A tyrosine on a helix, beside a pair of leucines and near an exposed strand, marks a binding site on the NYN domain-containing protein from Mycobacteriaceae. Here a 67-residue minibinder is altered against that target. Every structure and outcome comes from a computer model's assessment of the interface, so binding is predicted and never measured.

Target sequence: MRTKGLKARTVHLVDLENVVGSGHVTELAARRVRAVYMGTGVVAPDDHVIVGVSHHNLLAAGYGWPDAGLRVRSGADGADLVLQEVMTTENLEGRFGAAILVTGDGGFAHSVAALTGRGLPLGVIAPKGRLSAALRLAASAAREIAFTPGVNTSWSA

Starting binder: MKEYFLDLLAKPFENSTIYVDFKNKRLLIKSKDGKAQNFDLSSPLSDDFDESDPDFKKIEDFIEELK

This is the structural model for those sequences.
Amino acid sequence: MRTKGLKARTVHLVDLENVVGSGHVTELAARRVRAVYMGTGVVAPDDHVIVGVSHHNLLAAGYGWPDAGLRVRSGADGADLVLQEVMTTENLEGRFGAAILVTGDGGFAHSVAALTGRGLPLGVIAPKGRLSAALRLAASAAREIAFTPGVNTSWSA
Amino acid sequence: MKEYFLDLLAKPFENSTIYVDFKNKRLLIKSKDGKAQNFDLSSPLSDDFDESDPDFKKIEDFIEELK
Repeated sequence: MRTKGLKARTVHLVDLENVVGSGHVTELAARRVRAVYMGTGVVAPDDHVIVGVSHHNLLAAGYGWPDAGLRVRSGADGADLVLQEVMTTENLEGRFGAAILVTGDGGFAHSVAALTGRGLPLGVIAPKGRLSAALRLAASAAREIAFTPGVNTSWSA
Repeated sequence: MKEYFLDLLAKPFENSTIYVDFKNKRLLIKSKDGKAQNFDLSSPLSDDFDESDPDFKKIEDFIEELK
């Protein structure tokens, strides 16, 4: 018997460069972010993980997180743009029962609001101390976790 | 072998989005002007890959069209 498991599944949208805190991502940094995120237990076996990166981080993300679907785009804001394109064009609300966006970047707030307005519950997970107010207001739920390897997460803001 | 293929994929693609699935060895390239093509990465990512690989050549040719 086939259920509607695809609609019951969660899609995870990972802004890897934001989580790392750098525009340059090493394979080791990607591997460590993956280990922390997967270790939270929020990713169910049938969930889909999408990682967005700029083109110069394609290899690091691919080897560091090989079980993710990569979305890659050129340009200074390539990772942000490609993930917002996923949220707009990949019919996530028709394919999944929920979404989790992994970033602290408030630039996603409009895309989050639009997607939740189309009926897809969306949680945000941000690096500790880096969750924008705009994302907190736009998301169905929000939390912060520590991503520690290779990233300085201590700041005055 | 794999280094040449990966260097090709690491080049900047103006107005194009690359979809890569390393686990299932699938590649999709979509340009903003509506060109899109799927590619099988099984042969290009294999240990015995060489530059005459037909699947690699298809990717190379398509990328050259996007310039």

At the start, the binder's first strand lies along the target's, with backbone hydrogen bonds from binder I18 to target V72 and from binder V20 to target L70. In the following loop, binder F22 rests against target L58, G62, Y63, P66 and L70. Each variant is built on the best design so far and compared with it, and every swap is in the binder.

## Variant 1: F13A

With F13A, the design is predicted to bind more tightly. The loop phenylalanine only grazes target S74, and alanine stays in light contact with S74 and R73. Binder T17 gains a hydrogen bond to target R73, so removing the ring may let the neighbouring strand settle. The swap is kept.

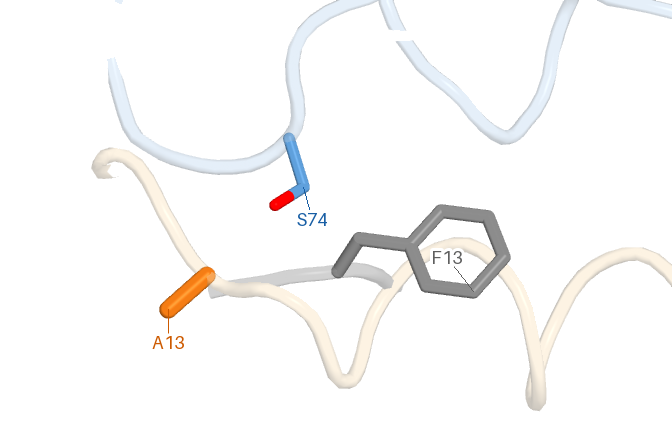
F13A near target S74, with the old side chain in gray, the new one in orange and target residues in blue. The close-ups each come from a single predicted structure, whose polar contacts are dashed; a bond that most other predictions lack is treated as absent in the text.

## Variant 2: Y19R

Y19R leaves the modelled interaction about as strong as before. Both side chains lie against target R71 from the binder's first strand. Arginine adds a salt bridge to target E90 but brings its positive charge close to R71, and the two effects may cancel. Tyrosine stays.

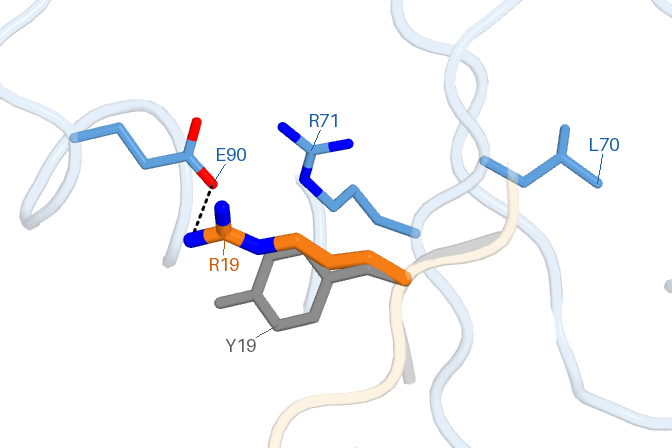
Y19R with target L70, R71 and E90.

## Variant 3: V20R

V20R is expected to hurt badly, and the model finds no reliable placement for the binder. Valine sits against target L58 and L70 in the paired strands. A long, charged side chain probably cannot fit this hydrophobic spot, so valine remains.

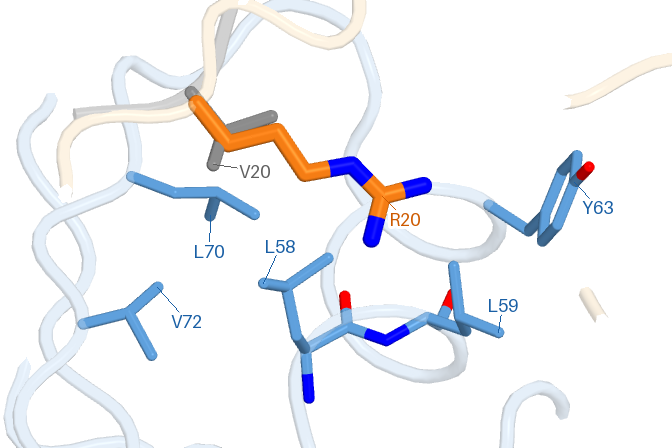
V20R overlaid on the earlier pose, with target L58, L59, Y63, L70 and V72.

## Variant 4: K2F

The modelled interface deteriorates with K2F. Near the binder's N-terminus, lysine brushes target L59, whereas phenylalanine finds no lasting partner. The binder shifts, gaining some packing around its first helix but losing that of I18 on target V72 and V20 on target L58. Those losses may outweigh the gains, and the swap is dropped.

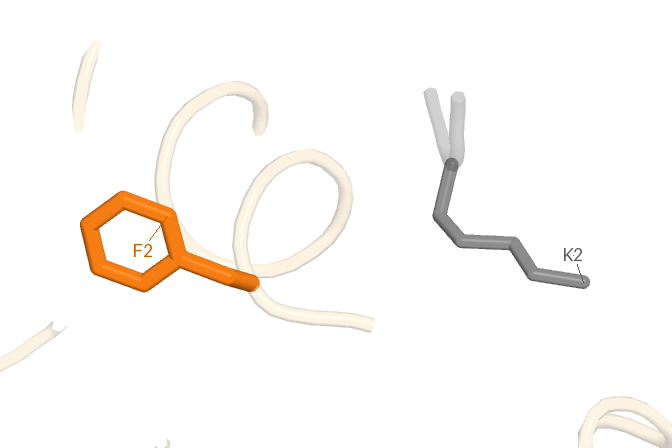
K2F, with the old binder overlaid on the new pose.

## Variant 5: A10G, Y19L and F22Y

Together, A10G, Y19L and F22Y give what is expected to be a far weaker binder, with no dependable pose. The original residues touch target H55, R71 and the hydrophobic patch around Y63, respectively. Tyrosine's hydroxyl may suit that patch poorly, but the three effects cannot be separated. The combination is discarded.

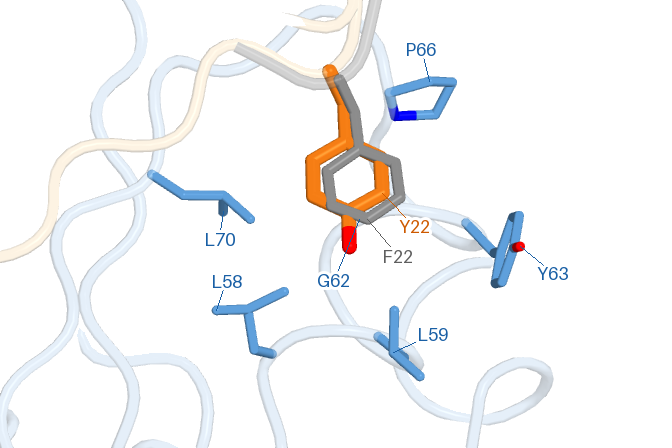
F22Y with target L58, L59, G62, Y63, P66 and L70.

## Variant 6: F22H

The F22H variant is predicted to bind more weakly. Histidine gives up phenylalanine's broad packing for hydrogen bonds to the target backbone at P66 and A68. The pose moves, and binder T17 loses its hydrogen bonds to target R73 and E85. A smaller, polar ring seems a poor match for this greasy surface, so phenylalanine stays.

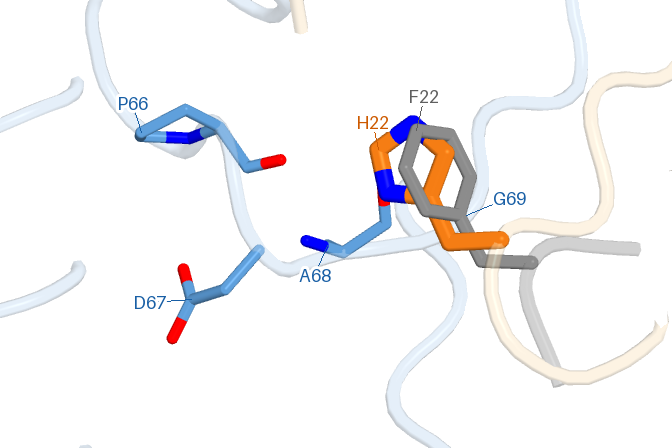
F22H near target P66, D67, A68 and G69, with the old binder overlaid on the new pose.

## Variant 7: M1S and L45Y

Combining M1S with L45Y makes the modelled interaction much weaker and leaves the pose uncertain. Binder M1 has no stable target contact, while L45, in the second helix, just reaches target L59 and Y63. Tyrosine could crowd that edge, though either swap may be responsible. Neither is kept.

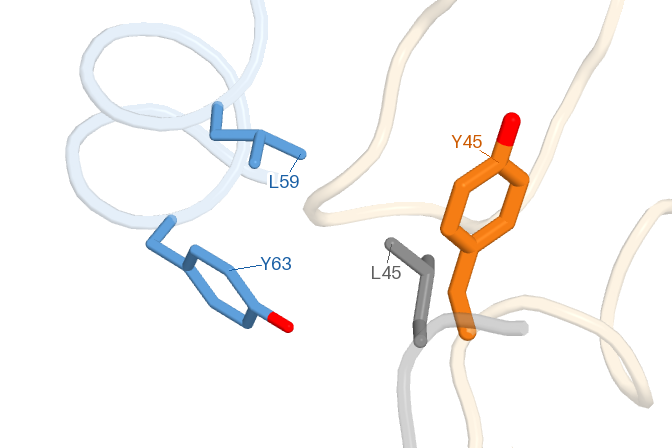
L45Y overlaid on the earlier pose, with target L59 and Y63.

## Variant 8: M1L

M1L is expected to hurt. Neither terminal residue holds a contact with the target, yet the binder moves. Its first helix gains packing on target L58, G62 and Y63, while A10 leaves target H55 and T17 loses its hydrogen bonds. The contacts do not explain why it moves, and methionine remains.

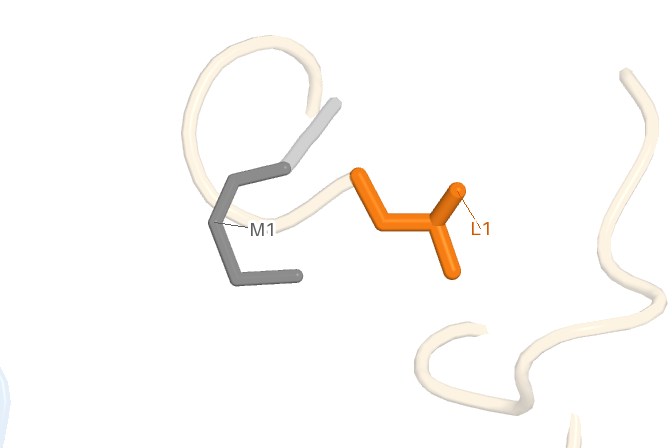
M1L, with the old binder overlaid on the new pose.

## Variant 9: A10G

On its own, A10G improves the modelled interface. Alanine in the binder's first helix presses on target H55, while glycine only skims H55 and S74, and binder T17 gains packing on target V82. Removing the methyl group may allow a better fit nearby. The swap is carried forward, and its result suggests that Y19L, F22Y or the combination caused the setback in variant 5.

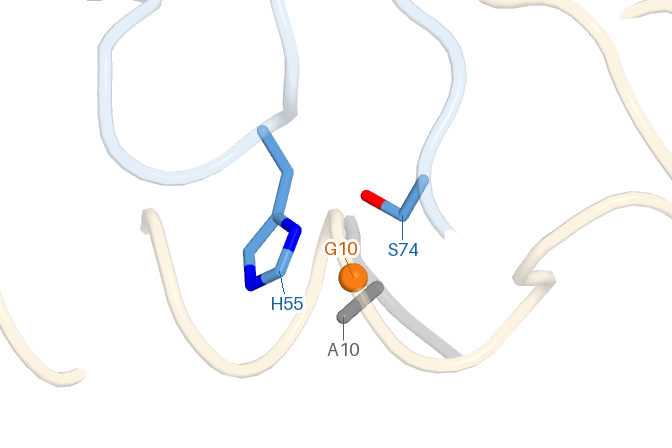
A10G with target H55 and S74.

## Variant 10: S16F, I18M and K23I

With S16F, I18M and K23I, the design is expected to be a stronger binder. Serine makes only glancing contact with target V72 and R73, whereas F16 lies on target S74 and hydrogen-bonds to it through its own backbone. M18 keeps the strand pairing and packing with target V72 and also reaches L58. In the loop after the strand, I23 rests on target P66 and D67, where lysine only brushed P66.

Binder L9 and N15 also gain packing on target H55 and S74, respectively. Longer backbone pairing and more nonpolar contact plausibly help, though no single swap can take the credit. All three are kept.

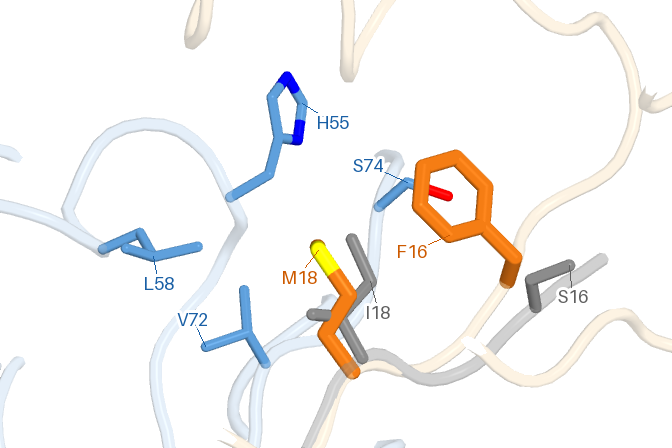
I18M and S16F with target H55, L58, V72 and S74.

## Variant 11: K11E and Y19R

Pairing K11E with Y19R gives a design predicted to bind far more weakly. R19 again bridges to target E90 beside R71, and position 11, in the first helix, has no steady target partner either way. Binder L6, L9 and F16 lose their packing on target L59, H55 and S74. Since Y19R was neutral earlier, suspicion falls on the charge reversal, but the surrounding design has also changed. The pair is dropped.

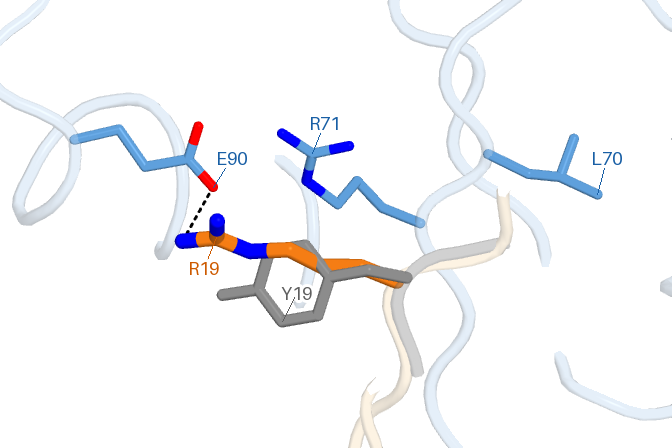
Y19R with target L70, R71 and E90.

## Variant 12: E60Q

The modelled interaction gets weaker with E60Q. Neither side chain engages the target from the binder's third helix. Binder T17 loses its hydrogen bond to target R73, and binder K32 comes near that like-charged arginine. Removing a negative charge may matter indirectly, and glutamate stays.

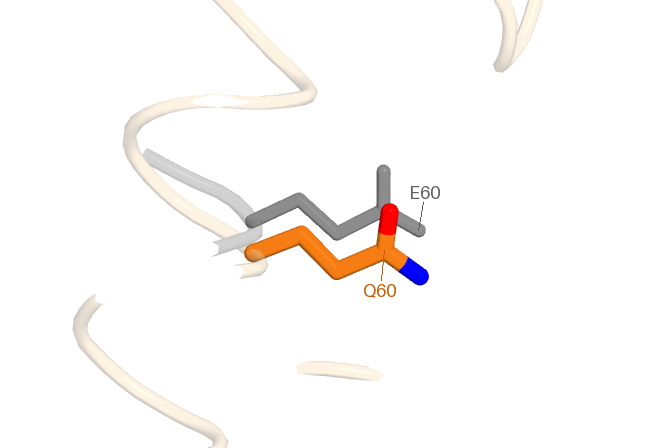
E60Q in the binder.

## Variant 13: L66N

L66N is expected to yield a weaker binder. This position near the C-terminus has no sustained target contact, yet binder L6 and F16 lose packing and T17 loses its bond to target R73. Leucine may support the binder's own fold, and it is retained.

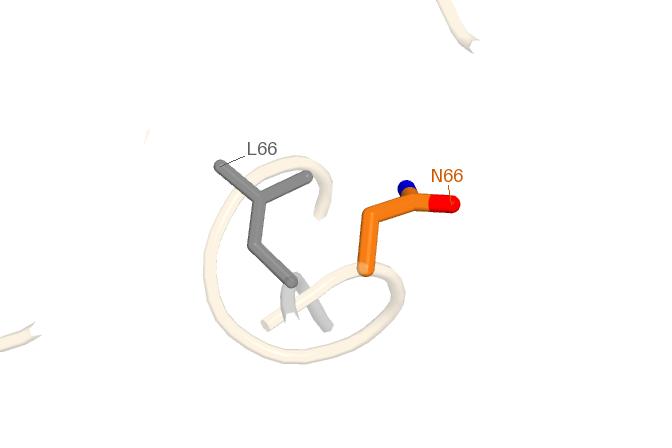
L66N, with the old binder overlaid on the new pose.

## Variant 14: I29V and L41I

With I29V and L41I, the modelled interface deteriorates. These positions, in the second strand and second helix, make no regular target contact before or after. Binder N15 loses its packing on target S74, and F16 and T17 each lose a hydrogen bond. Altered internal packing may be passed on to the binding edge, and both swaps are dropped.

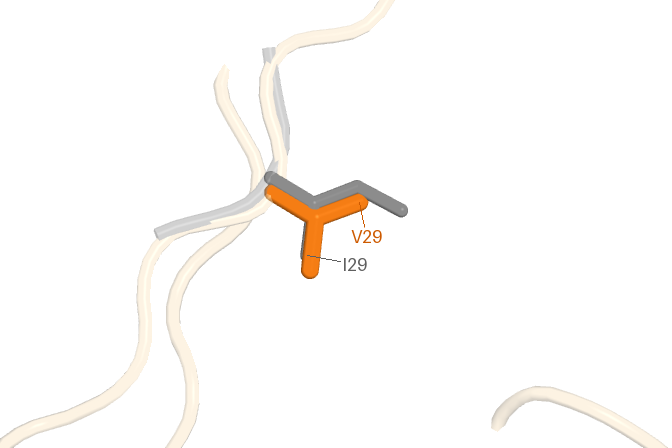
I29V in the binder.

## Variant 15: M1I and K2L

M1I with K2L is expected to hurt greatly. I1, like methionine, has no steady partner, but L2 settles onto target L59, which lysine only grazed. Binder Y19 gains a hydrogen bond to target E90, while L6 leaves target L59 and N15 and T17 lose contacts with target S74 and R73. L2 may merely displace L6, though that hardly explains so large a drop. Neither swap is kept.

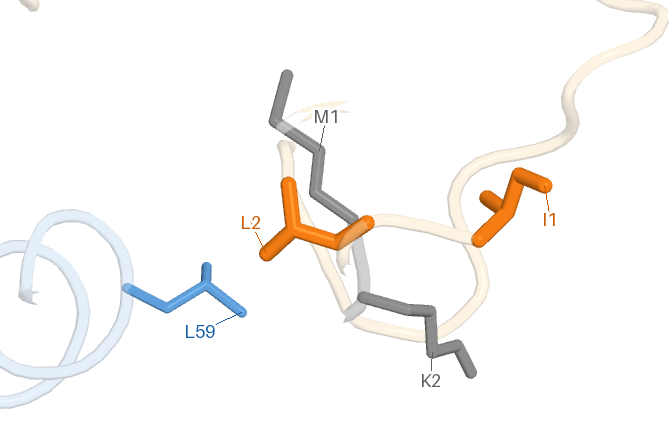
K2L and M1I near target L59.

## Variant 16: F16H and F22N

Predicted binding is far weaker with F16H and F22N, and no trustworthy pose emerges. The swaps replace the rings at both ends of the paired strand, one on target S74 and the other on the patch around Y63. Variant 6 suggests that polarity at position 22 is costly, but F16H may contribute too. Both phenylalanines stay.

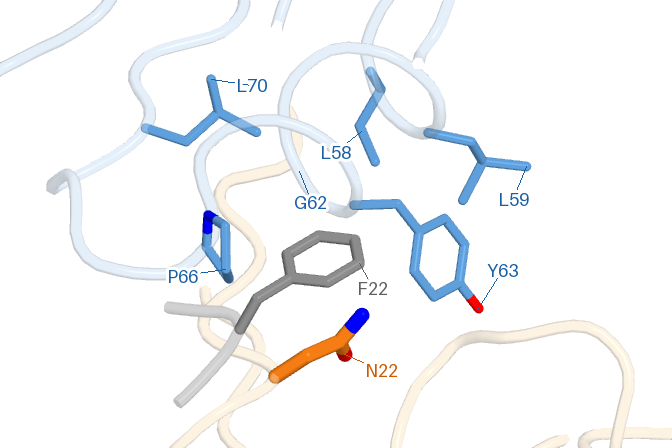
F22N overlaid on the earlier pose, with target L58, L59, G62, Y63, P66 and L70.

## Variant 17: Y19R and Q37K

The modelled interaction gets stronger with Y19R and Q37K. R19 keeps tyrosine's packing on target R71 and adds the salt bridge to E90, despite the like charge nearby. Position 37, in the third strand, has no steady target contact in either form. Binder T17 now packs on target R73 and loses its hydrogen bonds to R73 and E85, so these appear dispensable.

The same salt bridge has accompanied neutral and much poorer predictions, so it cannot explain the gain by itself. Both swaps are carried forward.

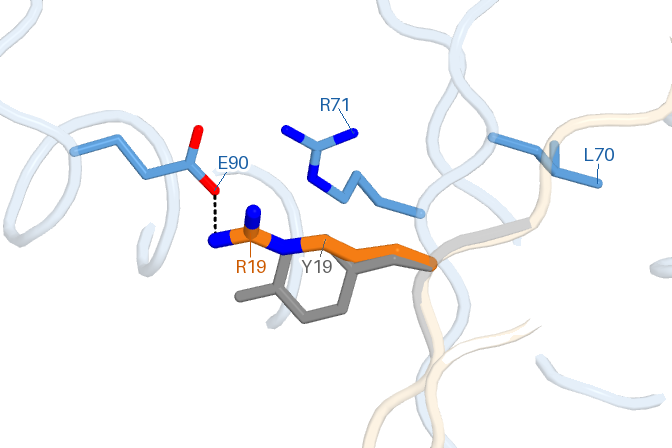
Y19R with target L70, R71 and E90.

## Variant 18: L8F and D55N

The variant carrying L8F and D55N is expected to be a much weaker binder. Neither position, in the first and third helices, holds a target contact before or after. Even so, the pose shifts, and binder L6, L9 and N15 lose their packing on target L59, H55 and S74. A bulkier residue might displace the first helix, but the cause is not isolated. The pair is discarded.

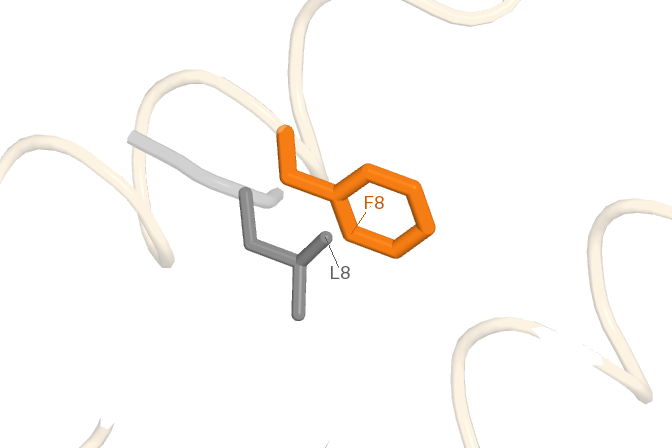
L8F in the binder.

## Variant 19: N15G

After N15G, the design is predicted to bind more weakly. The loop asparagine lies against target R73 and S74, while glycine only skims R73. Binder F22 gains contact with target L59, apparently too little to offset the lost packing or a looser loop. Asparagine stays.

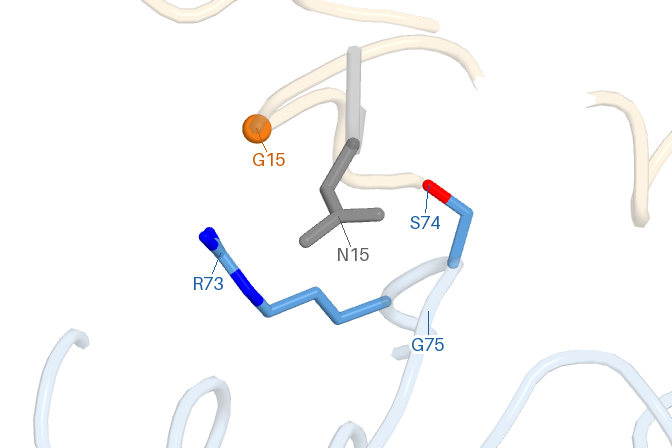
N15G with target R73, S74 and G75.

## What the predictions favor

The best design overall is variant 17, carrying A10G, F13A, S16F, I18M, Y19R, K23I and Q37K. It is predicted to bind far more tightly than the starting design, with a confidently modelled interface.

Final binder: MKEYFLDLLGKPAENFTMRVDFINKRLLIKSKDGKAKNFDLSSPLSDDFDESDPDFKKIEDFIEELK

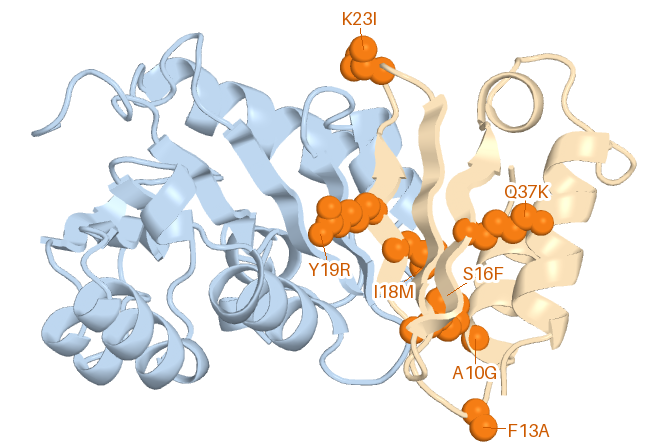
The final complex, with the target in pale blue, the binder in pale orange and side chains that differ from the start as orange spheres.

The predictions favor a binder that pairs its backbone with target L70, V72 and S74, here through V20, M18 and F16. Hydrophobic side chains at binder positions 18 and 20 cover target L58, V72 and L70. Phenylalanine at 22 fits against target L58, G62, Y63 and P66, and isoleucine at 23 extends the contact to D67. Binder F5, L6 and L9 add nonpolar cover over target L58, L59 and H55.

Near target R73 and S74, the model prefers small residues at binder positions 10 and 13, and asparagine over glycine at 15. Position 19 accepts tyrosine or arginine against target R71, with the benefit of the salt bridge to E90 depending on context.

The changes to avoid are a long, charged side chain at position 20 and polar replacements for F22. The tested swaps at the binder's N-terminus also fare poorly, as do most variants that alter residues away from the target, so even a position with no direct contact calls for care.